Nanobody design against ribosomal protein uS8

The starting design is a nanobody (VHH) that sits across several strands and loops of small ribosomal subunit protein uS8 from Cutibacterium acnes, using all three CDRs and some framework. All structures and outcomes here are model predictions, not experimental results. Numbering is sequential along each chain and follows no antibody scheme.

Target: MTMTDPIADMLTRLRNANQAYHDQTSMPHSKIKAGIAGILKSEGYIADYKVNEPKEGEVGKTLTLTLKYGENRERSIAGVRRISKPGLRVYAKSTALPKVLGGLGIAIISTSQGLLTDKQAHEKSVGGEVLAYVW

Starting design: QWQLVESGGGLVQAGGSLRLSCTASGRTYRDYFDGWYRQTAGNEREWVAFIFSSGNTKYADSVKGRFTISRDNAKNTVYLQMNSLKPEDTAVYYCARILLTTTGLGFEYYWGQGTPVTVSS

Predicted complex (target, then binder):
Amino acid sequence: MTMTDPIADMLTRLRNANQAYHDQTSMPHSKIKAGIAGILKSEGYIADYKVNEPKEGEVGKTLTLTLKYGENRERSIAGVRRISKPGLRVYAKSTALPKVLGGLGIAIISTSQGLLTDKQAHEKSVGGEVLAYVW
Amino acid sequence: QWQLVESGGGLVQAGGSLRLSCTASGRTYRDYFDGWYRQTAGNEREWVAFIFSSGNTKYADSVKGRFTISRDNAKNTVYLQMNSLKPEDTAVYYCARILLTTTGLGFEYYWGQGTPVTVSS
Repeated sequence: MTMTDPIADMLTRLRNANQAYHDQTSMPHSKIKAGIAGILKSEGYIADYKVNEPKEGEVGKTLTLTLKYGENRERSIAGVRRISKPGLRVYAKSTALPKVLGGLGIAIISTSQGLLTDKQAHEKSVGGEVLAYVW
Repeated sequence: QWQLVESGGGLVQAGGSLRLSCTASGRTYRDYFDGWYRQTAGNEREWVAFIFSSGNTKYADSVKGRFTISRDNAKNTVYLQMNSLKPEDTAVYYCARILLTTTGLGFEYYWGQGTPVTVSS
């Protein structure tokens, strides 16, 4: 386990838990991870998320994602991909925001106005760093 | 490089069925997705169904329960079974093989030529 890319770590934990049909997955909290979790919830990819205060002897808060599956155990997340990475950042201008699989999925974009989906960034005419795709 | 060939389109009455096929030639080591899109005159192509490497599928709400996407890996062929067809399903249907770009910004689409489907009332 490496902390050189905490977002990549989050997405890997989410992908693994989703593939294994786990109910939840947990990780060390950060503001960026909680923001990503918020978008995943609002876009219907996870059922919920919670930030837990550290218990005695623990360092830092814990972020727990509650995974979402549909009828017949259909996965709400079909795939997830880390795009911009430390050491190789990827940006998109407001005029060239990525559209994931014709609108089936979303791009999560870090902008001057906070974390937005590709649709929200388009509506607000802002660009930014493309953190991940989810579909 | 991919060559994708669709077949199975045609004219059918409402309530009928059609099965579209899309055969790919060529190979790649890159992960890809297969999907079907459709397009009516004057509009952008819209996605209809996807099948992912995991075997998971997703369908547009307008076709759920009526359309089924499937794949035969031995024949490198993707199918779209379209049942209970409606006049609003009339479109040119395109299969696509889709890869994440090498930069990670966006997707590379490889399209077939399109196969027209007309559903008469």

The interface is largely hydrophobic. Binder F33, F50, I98 and F107 gather around target L101, while binder W47, F50 and K58 cover target L104. Binder F33 and F52 meet target W135. At one edge, CDR2 residues N56 and K58 hydrogen-bond to target R75 and the S76 backbone, respectively. In CDR3, the backbones of G104 and G106 hydrogen-bond to target Y133.

The first design combines N56E, K58T and F107W, and scores far below the start. The model cannot place it reliably, so there are no new contacts to read. The original residues supply the CDR2 hydrogen bonds and packing against target V100, L101, L104 and Y133. Disturbing these together may be too much, but no single change can be blamed. The start remains the working design.

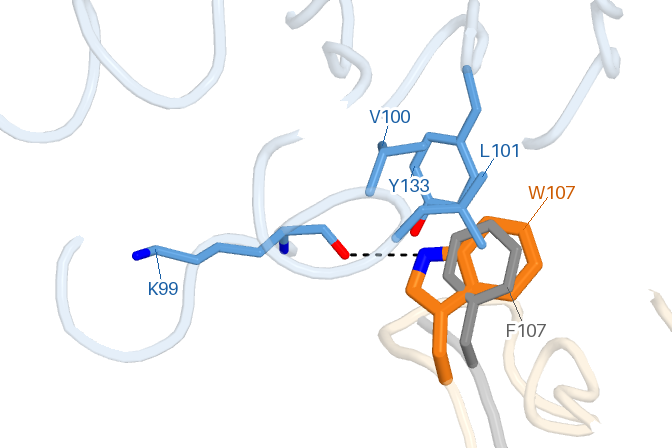
F107W is shown with the old side chain in gray, the new one in orange, and target K99, V100, L101 and Y133 in blue. Here and below, any dashes link polar atoms that lie close in one sampled model; the text counts only contacts that most of the models share.

G106I, in CDR3, leaves predicted binding about the same. The glycine's backbone hydrogen bond to target Y133 disappears and isoleucine finds no lasting partner, which suggests that this bond is dispensable. The change is not kept.

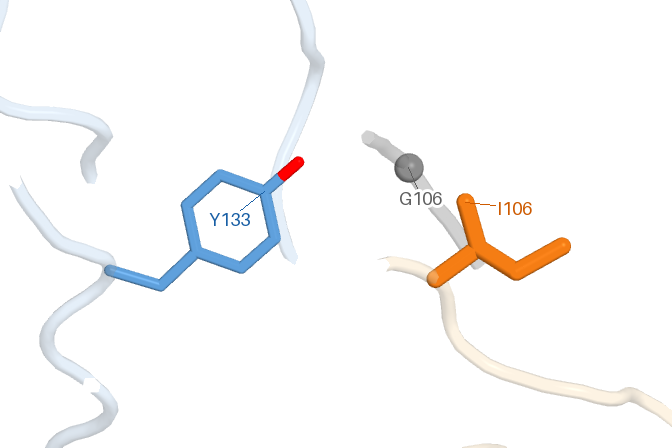
G106I is shown beside target Y133.

L105P also scores level with the working design and is set aside. Leucine at this CDR3 position rests on target V90 and P98, whereas proline rests on I83. Its backbone gains a hydrogen bond to target Y133 as binder G106 loses one, plausibly an even trade.

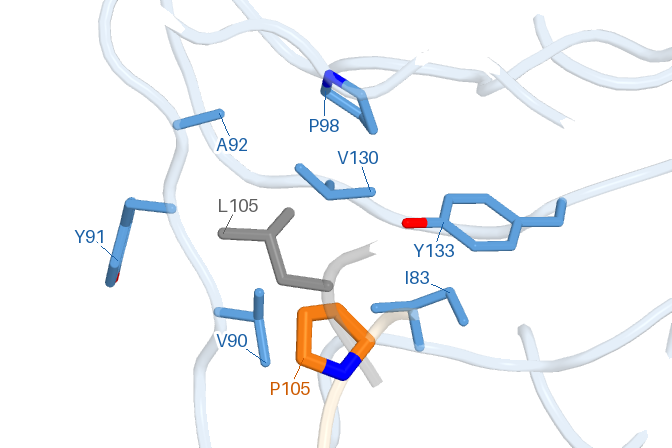
L105P is shown with target residues including I83, V90, P98 and Y133.

Together, F52I, G104M and Y109V are predicted to diminish binding. In CDR2, the ring lying against target A78 and W135 gives way to an isoleucine that only grazes A78. Binder M104 trades a backbone bond to target Y133 for packing on V90, and binder V109 loses the tyrosine's light contact with target L101 and G102. New framework contacts with target K99 and L101 evidently do not compensate. Lost aromatic packing is a plausible cause, though not an isolated one, and the set is dropped.

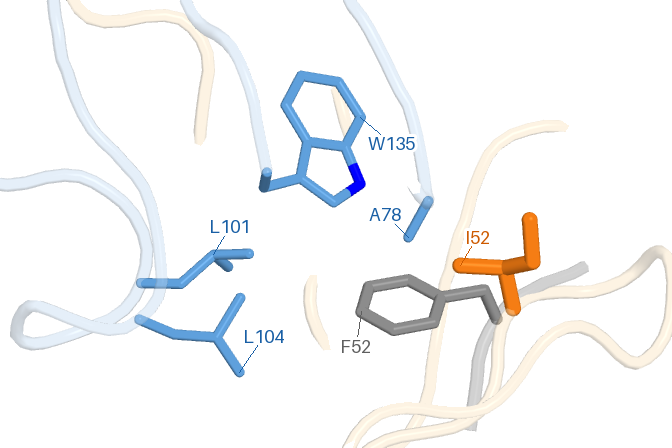
F52I is shown with target A78, L101, L104 and W135.

With L100E in CDR3, the design is more likely to bind, by the model. Leucine lies against target R81 and Y133 but cannot answer the arginine's positive charge. Glutamate packs against R81 and W135 and forms a salt bridge with R81, the likely source of the gain. Framework E44 also pairs with target K99, while CDR3 gives up some contact with target V90 and Y133. L100E enters the working design.

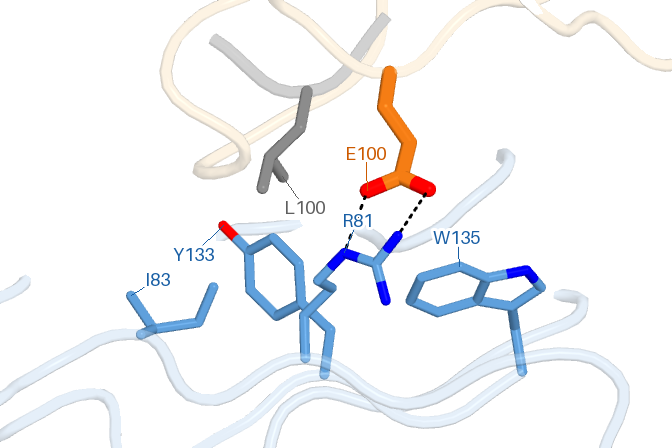
L100E is shown with target R81, I83, Y133 and W135.

T57L, in CDR2, is predicted to boost binding and is carried forward too. Threonine and leucine both merely brush target E74, so the contacts do not explain the improvement.

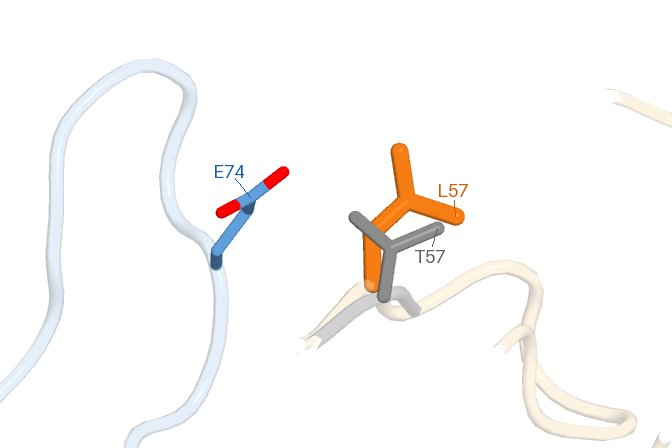
T57L is shown beside target E74.

I98W scores below the working design and is dropped. Isoleucine at this CDR3 position sits against target L101, and tryptophan extends that contact to G102. Binder Y37 and G106 gain contacts as well. The bulky ring may fit poorly among the side chains already surrounding target L101, so added contact need not mean a better design.

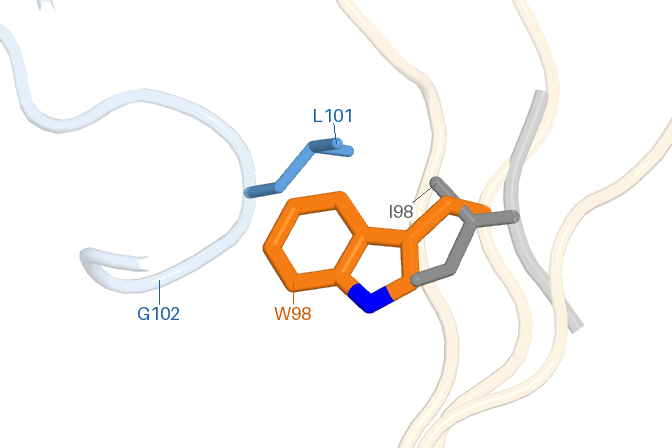
I98W is shown with target L101 and G102.

L57Y is predicted to diminish binding, so leucine stays. Tyrosine skims target N72 as well as E74, but such faint contacts offer no clear reason for the loss.

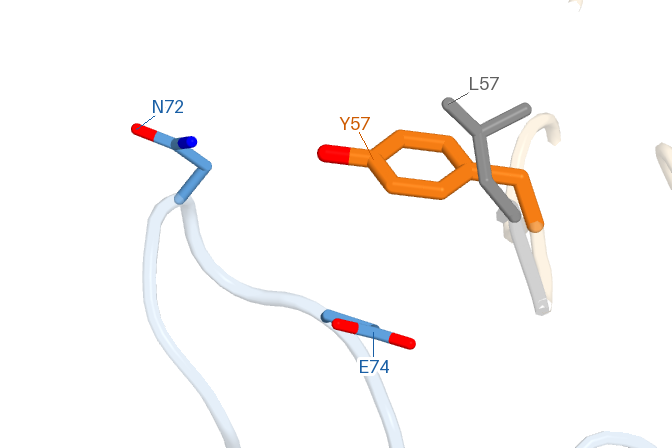
L57Y is shown with target N72 and E74.

L57K scores about the same as the working design and is not adopted. Like leucine, lysine only grazes target E74, forming no salt bridge despite its opposite charge. The position may prefer a flexible side chain to a beta-branched or aromatic one.

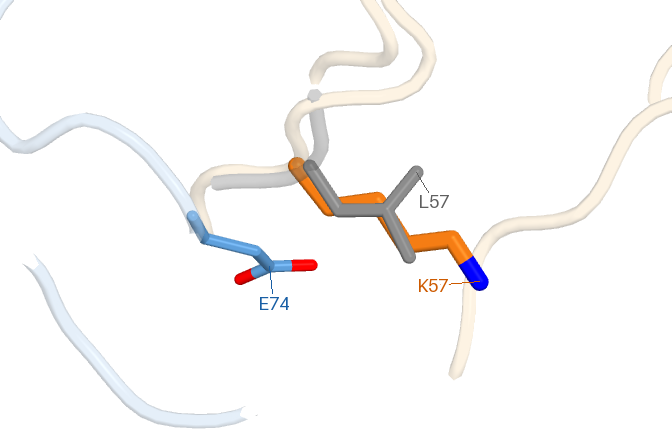
L57K is shown beside target E74.

Y109N, in CDR3, makes the design less likely to bind, by the model. Tyrosine lightly touches target L101 and G102, while the small, polar asparagine holds no contact. Farther away, binder F33 leaves target W135, and CDR2 loses its hydrogen bonds to the backbone of target R75 and S76. The ring may help seat the nanobody as a whole, and it is retained.

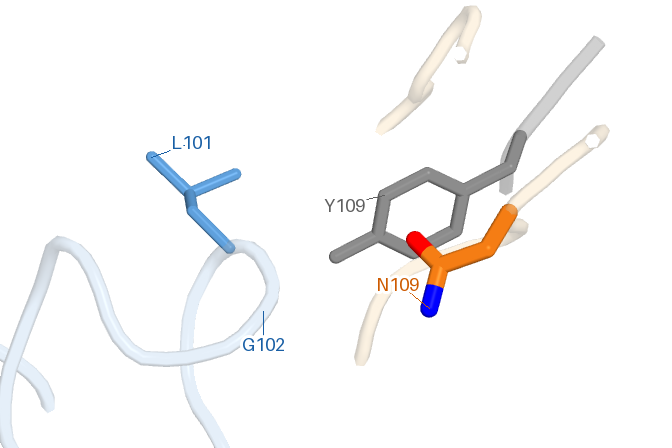
Y109N is shown with target L101 and G102.

The CDR3 changes I98V, T103D and L105R together are predicted to boost binding. Valine has less contact with target L101 than isoleucine does, and binder position 103 stays unengaged. Binder L105, which by now lies on target I83 and bonds through its backbone to Y133, becomes an arginine that packs along target I83 and L88 and hydrogen-bonds to the I83 backbone. Its length and polar tip may outweigh the nearby positive charge of target K85, though its contribution is not isolated. All three changes join the working design.

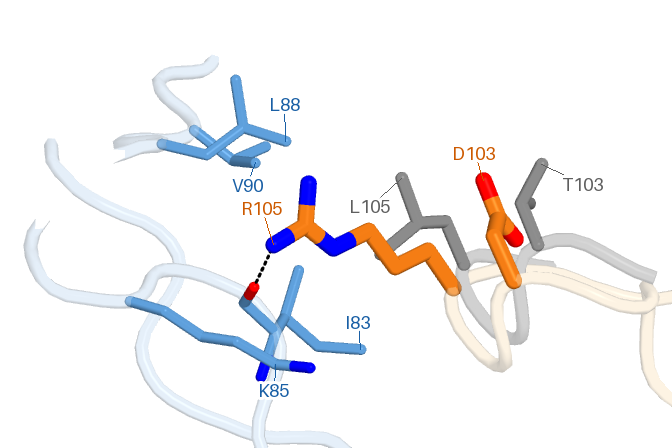
L105R and T103D are shown with target I83, K85, L88 and V90.

G106F scores below this working design and is discarded. Glycine sits just within reach of target Y133, and phenylalanine makes no stable contact. Since isoleucine is tolerated here in the starting design, the cost may come from the larger ring or the altered loop around it, more than from a strict need for glycine.

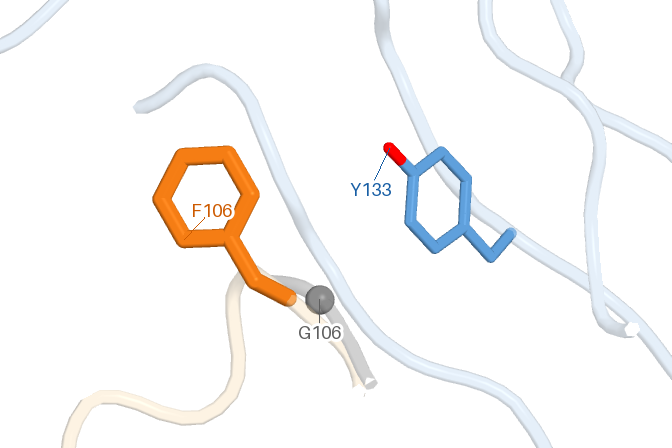
G106F is shown beside target Y133.

S54D, in CDR2, makes little difference to predicted binding and is not kept. Serine has no regular partner, whereas aspartate forms a salt bridge with target R75. At the rim of the interface, that pairing may only repay the cost of drawing the charges out of water.

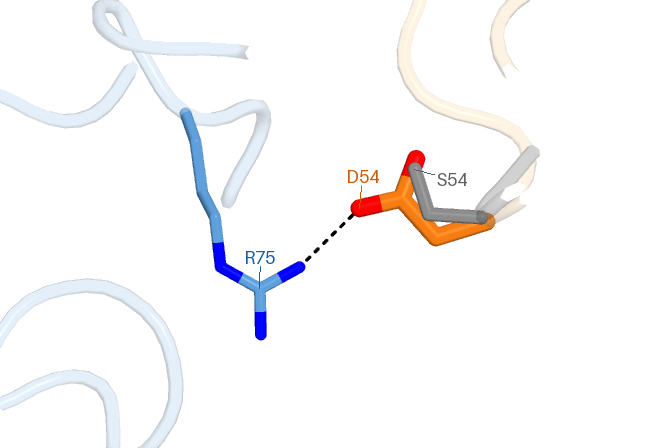
S54D is shown beside target R75.

A design with F33T, N56Y and Y109I is far less likely to bind, by the model. In CDR1, threonine loses the phenylalanine's packing against target L101 and W135. Binder Y56 replaces a bond to the target R75 backbone with a bond to R75 and packing on R75 and A78, while binder I109 keeps only a glancing contact with target G102. Binder W47, E100 and R105 also lose contacts. Removing the central F33 ring is a likely contributor, but the changes cannot be separated, and none is kept.

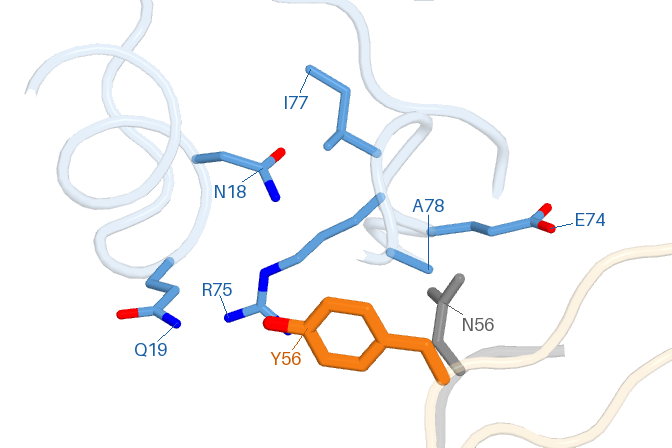
N56Y is shown with target residues including E74, R75, I77 and A78.

T102P scores on a par with the working design and is left out. Neither residue at this CDR3 position engages the target, and a new backbone hydrogen bond from binder R105 to target Y133 brings no evident benefit.

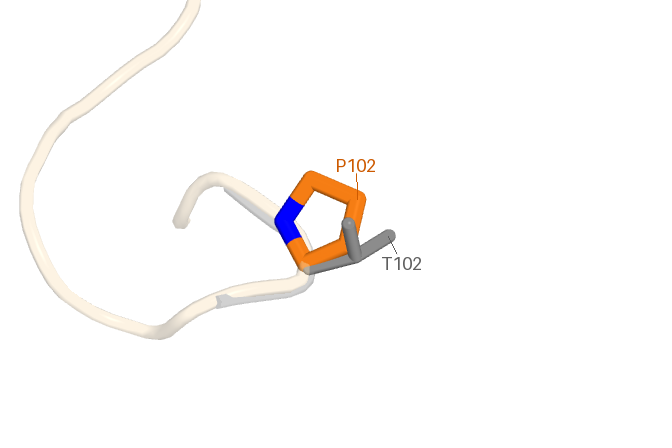
T102P is shown with no target residue near enough to draw.

Y109F leaves predicted binding essentially unchanged. Phenylalanine settles against target L101 where tyrosine only brushes it, and the hydroxyl appears unnecessary. The working design keeps tyrosine.

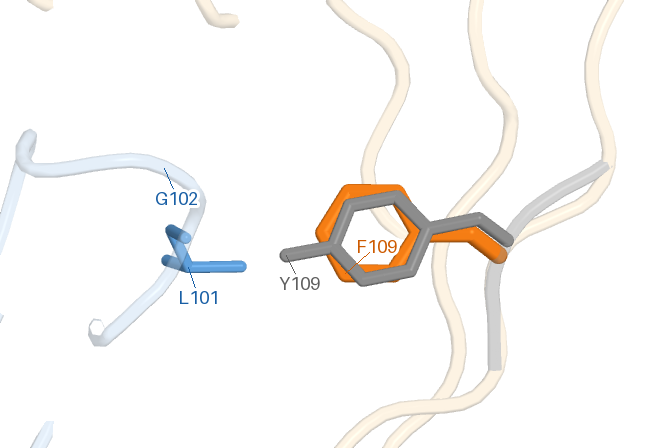
Y109F is shown with target L101 and G102.

With Y109W, the design is about as likely to bind, by the model, and tyrosine again stays. Tryptophan also rests on target L101, while binder K58 slips off target L104. All three aromatic residues serve similarly, suggesting that having a ring matters more than which ring it is.

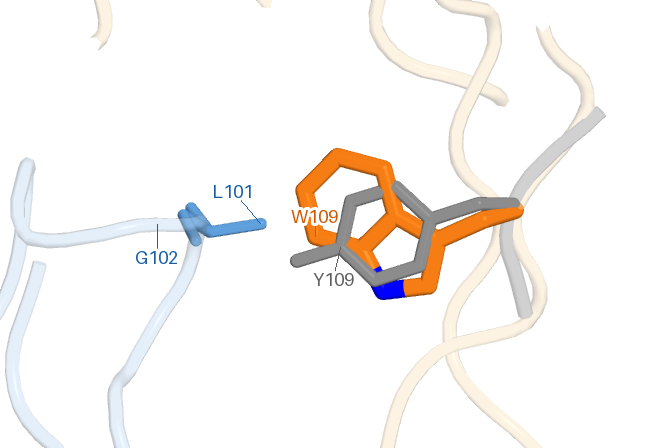
Y109W is shown with target L101 and G102.

The best design overall carries T57L, I98V, L100E, T103D and L105R. It scores far above the start, and its interface is predicted with confidence.

Final design: QWQLVESGGGLVQAGGSLRLSCTASGRTYRDYFDGWYRQTAGNEREWVAFIFSSGNLKYADSVKGRFTISRDNAKNTVYLQMNSLKPEDTAVYYCARVLETTDGRGFEYYWGQGTPVTVSS

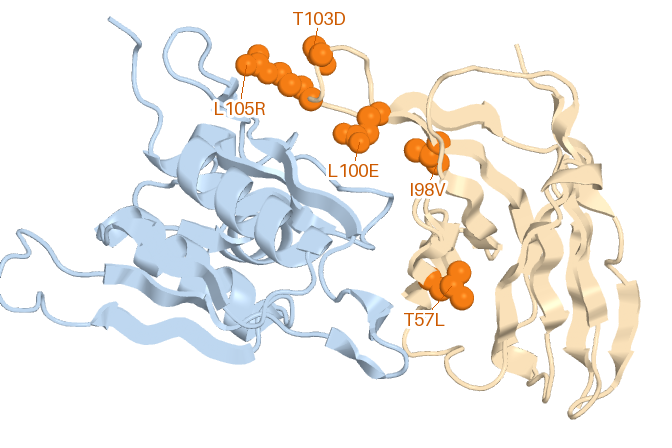
The final complex is shown with the target in pale blue, the binder in pale orange, and side chains that differ from the start as orange spheres.

Against this target, the predictions favor aromatic cover for the hydrophobic patch formed by L101, L104, Y133 and W135. Binder F33, W47, F50, F52 and F107 provide it, helped by Y37, which both packs against target L101 and bonds to its backbone. Around that core they favor matched polar groups: acidic binder E100 and E44 opposite target R81 and K99, and binder N56 and K58 bonding to the target backbone at R75 and S76. They also favor leucine or lysine at binder position 57, an aromatic ring at 109 and, in company with V98 and D103, an arginine at 105 reaching target I83 and L88.

The predictions argue against bulky aromatics at binder positions 57, 98 and 106, against asparagine at 109, and against combinations that replace the core phenylalanines. An extra contact or a salt bridge at the rim is not, by itself, enough to improve predicted binding.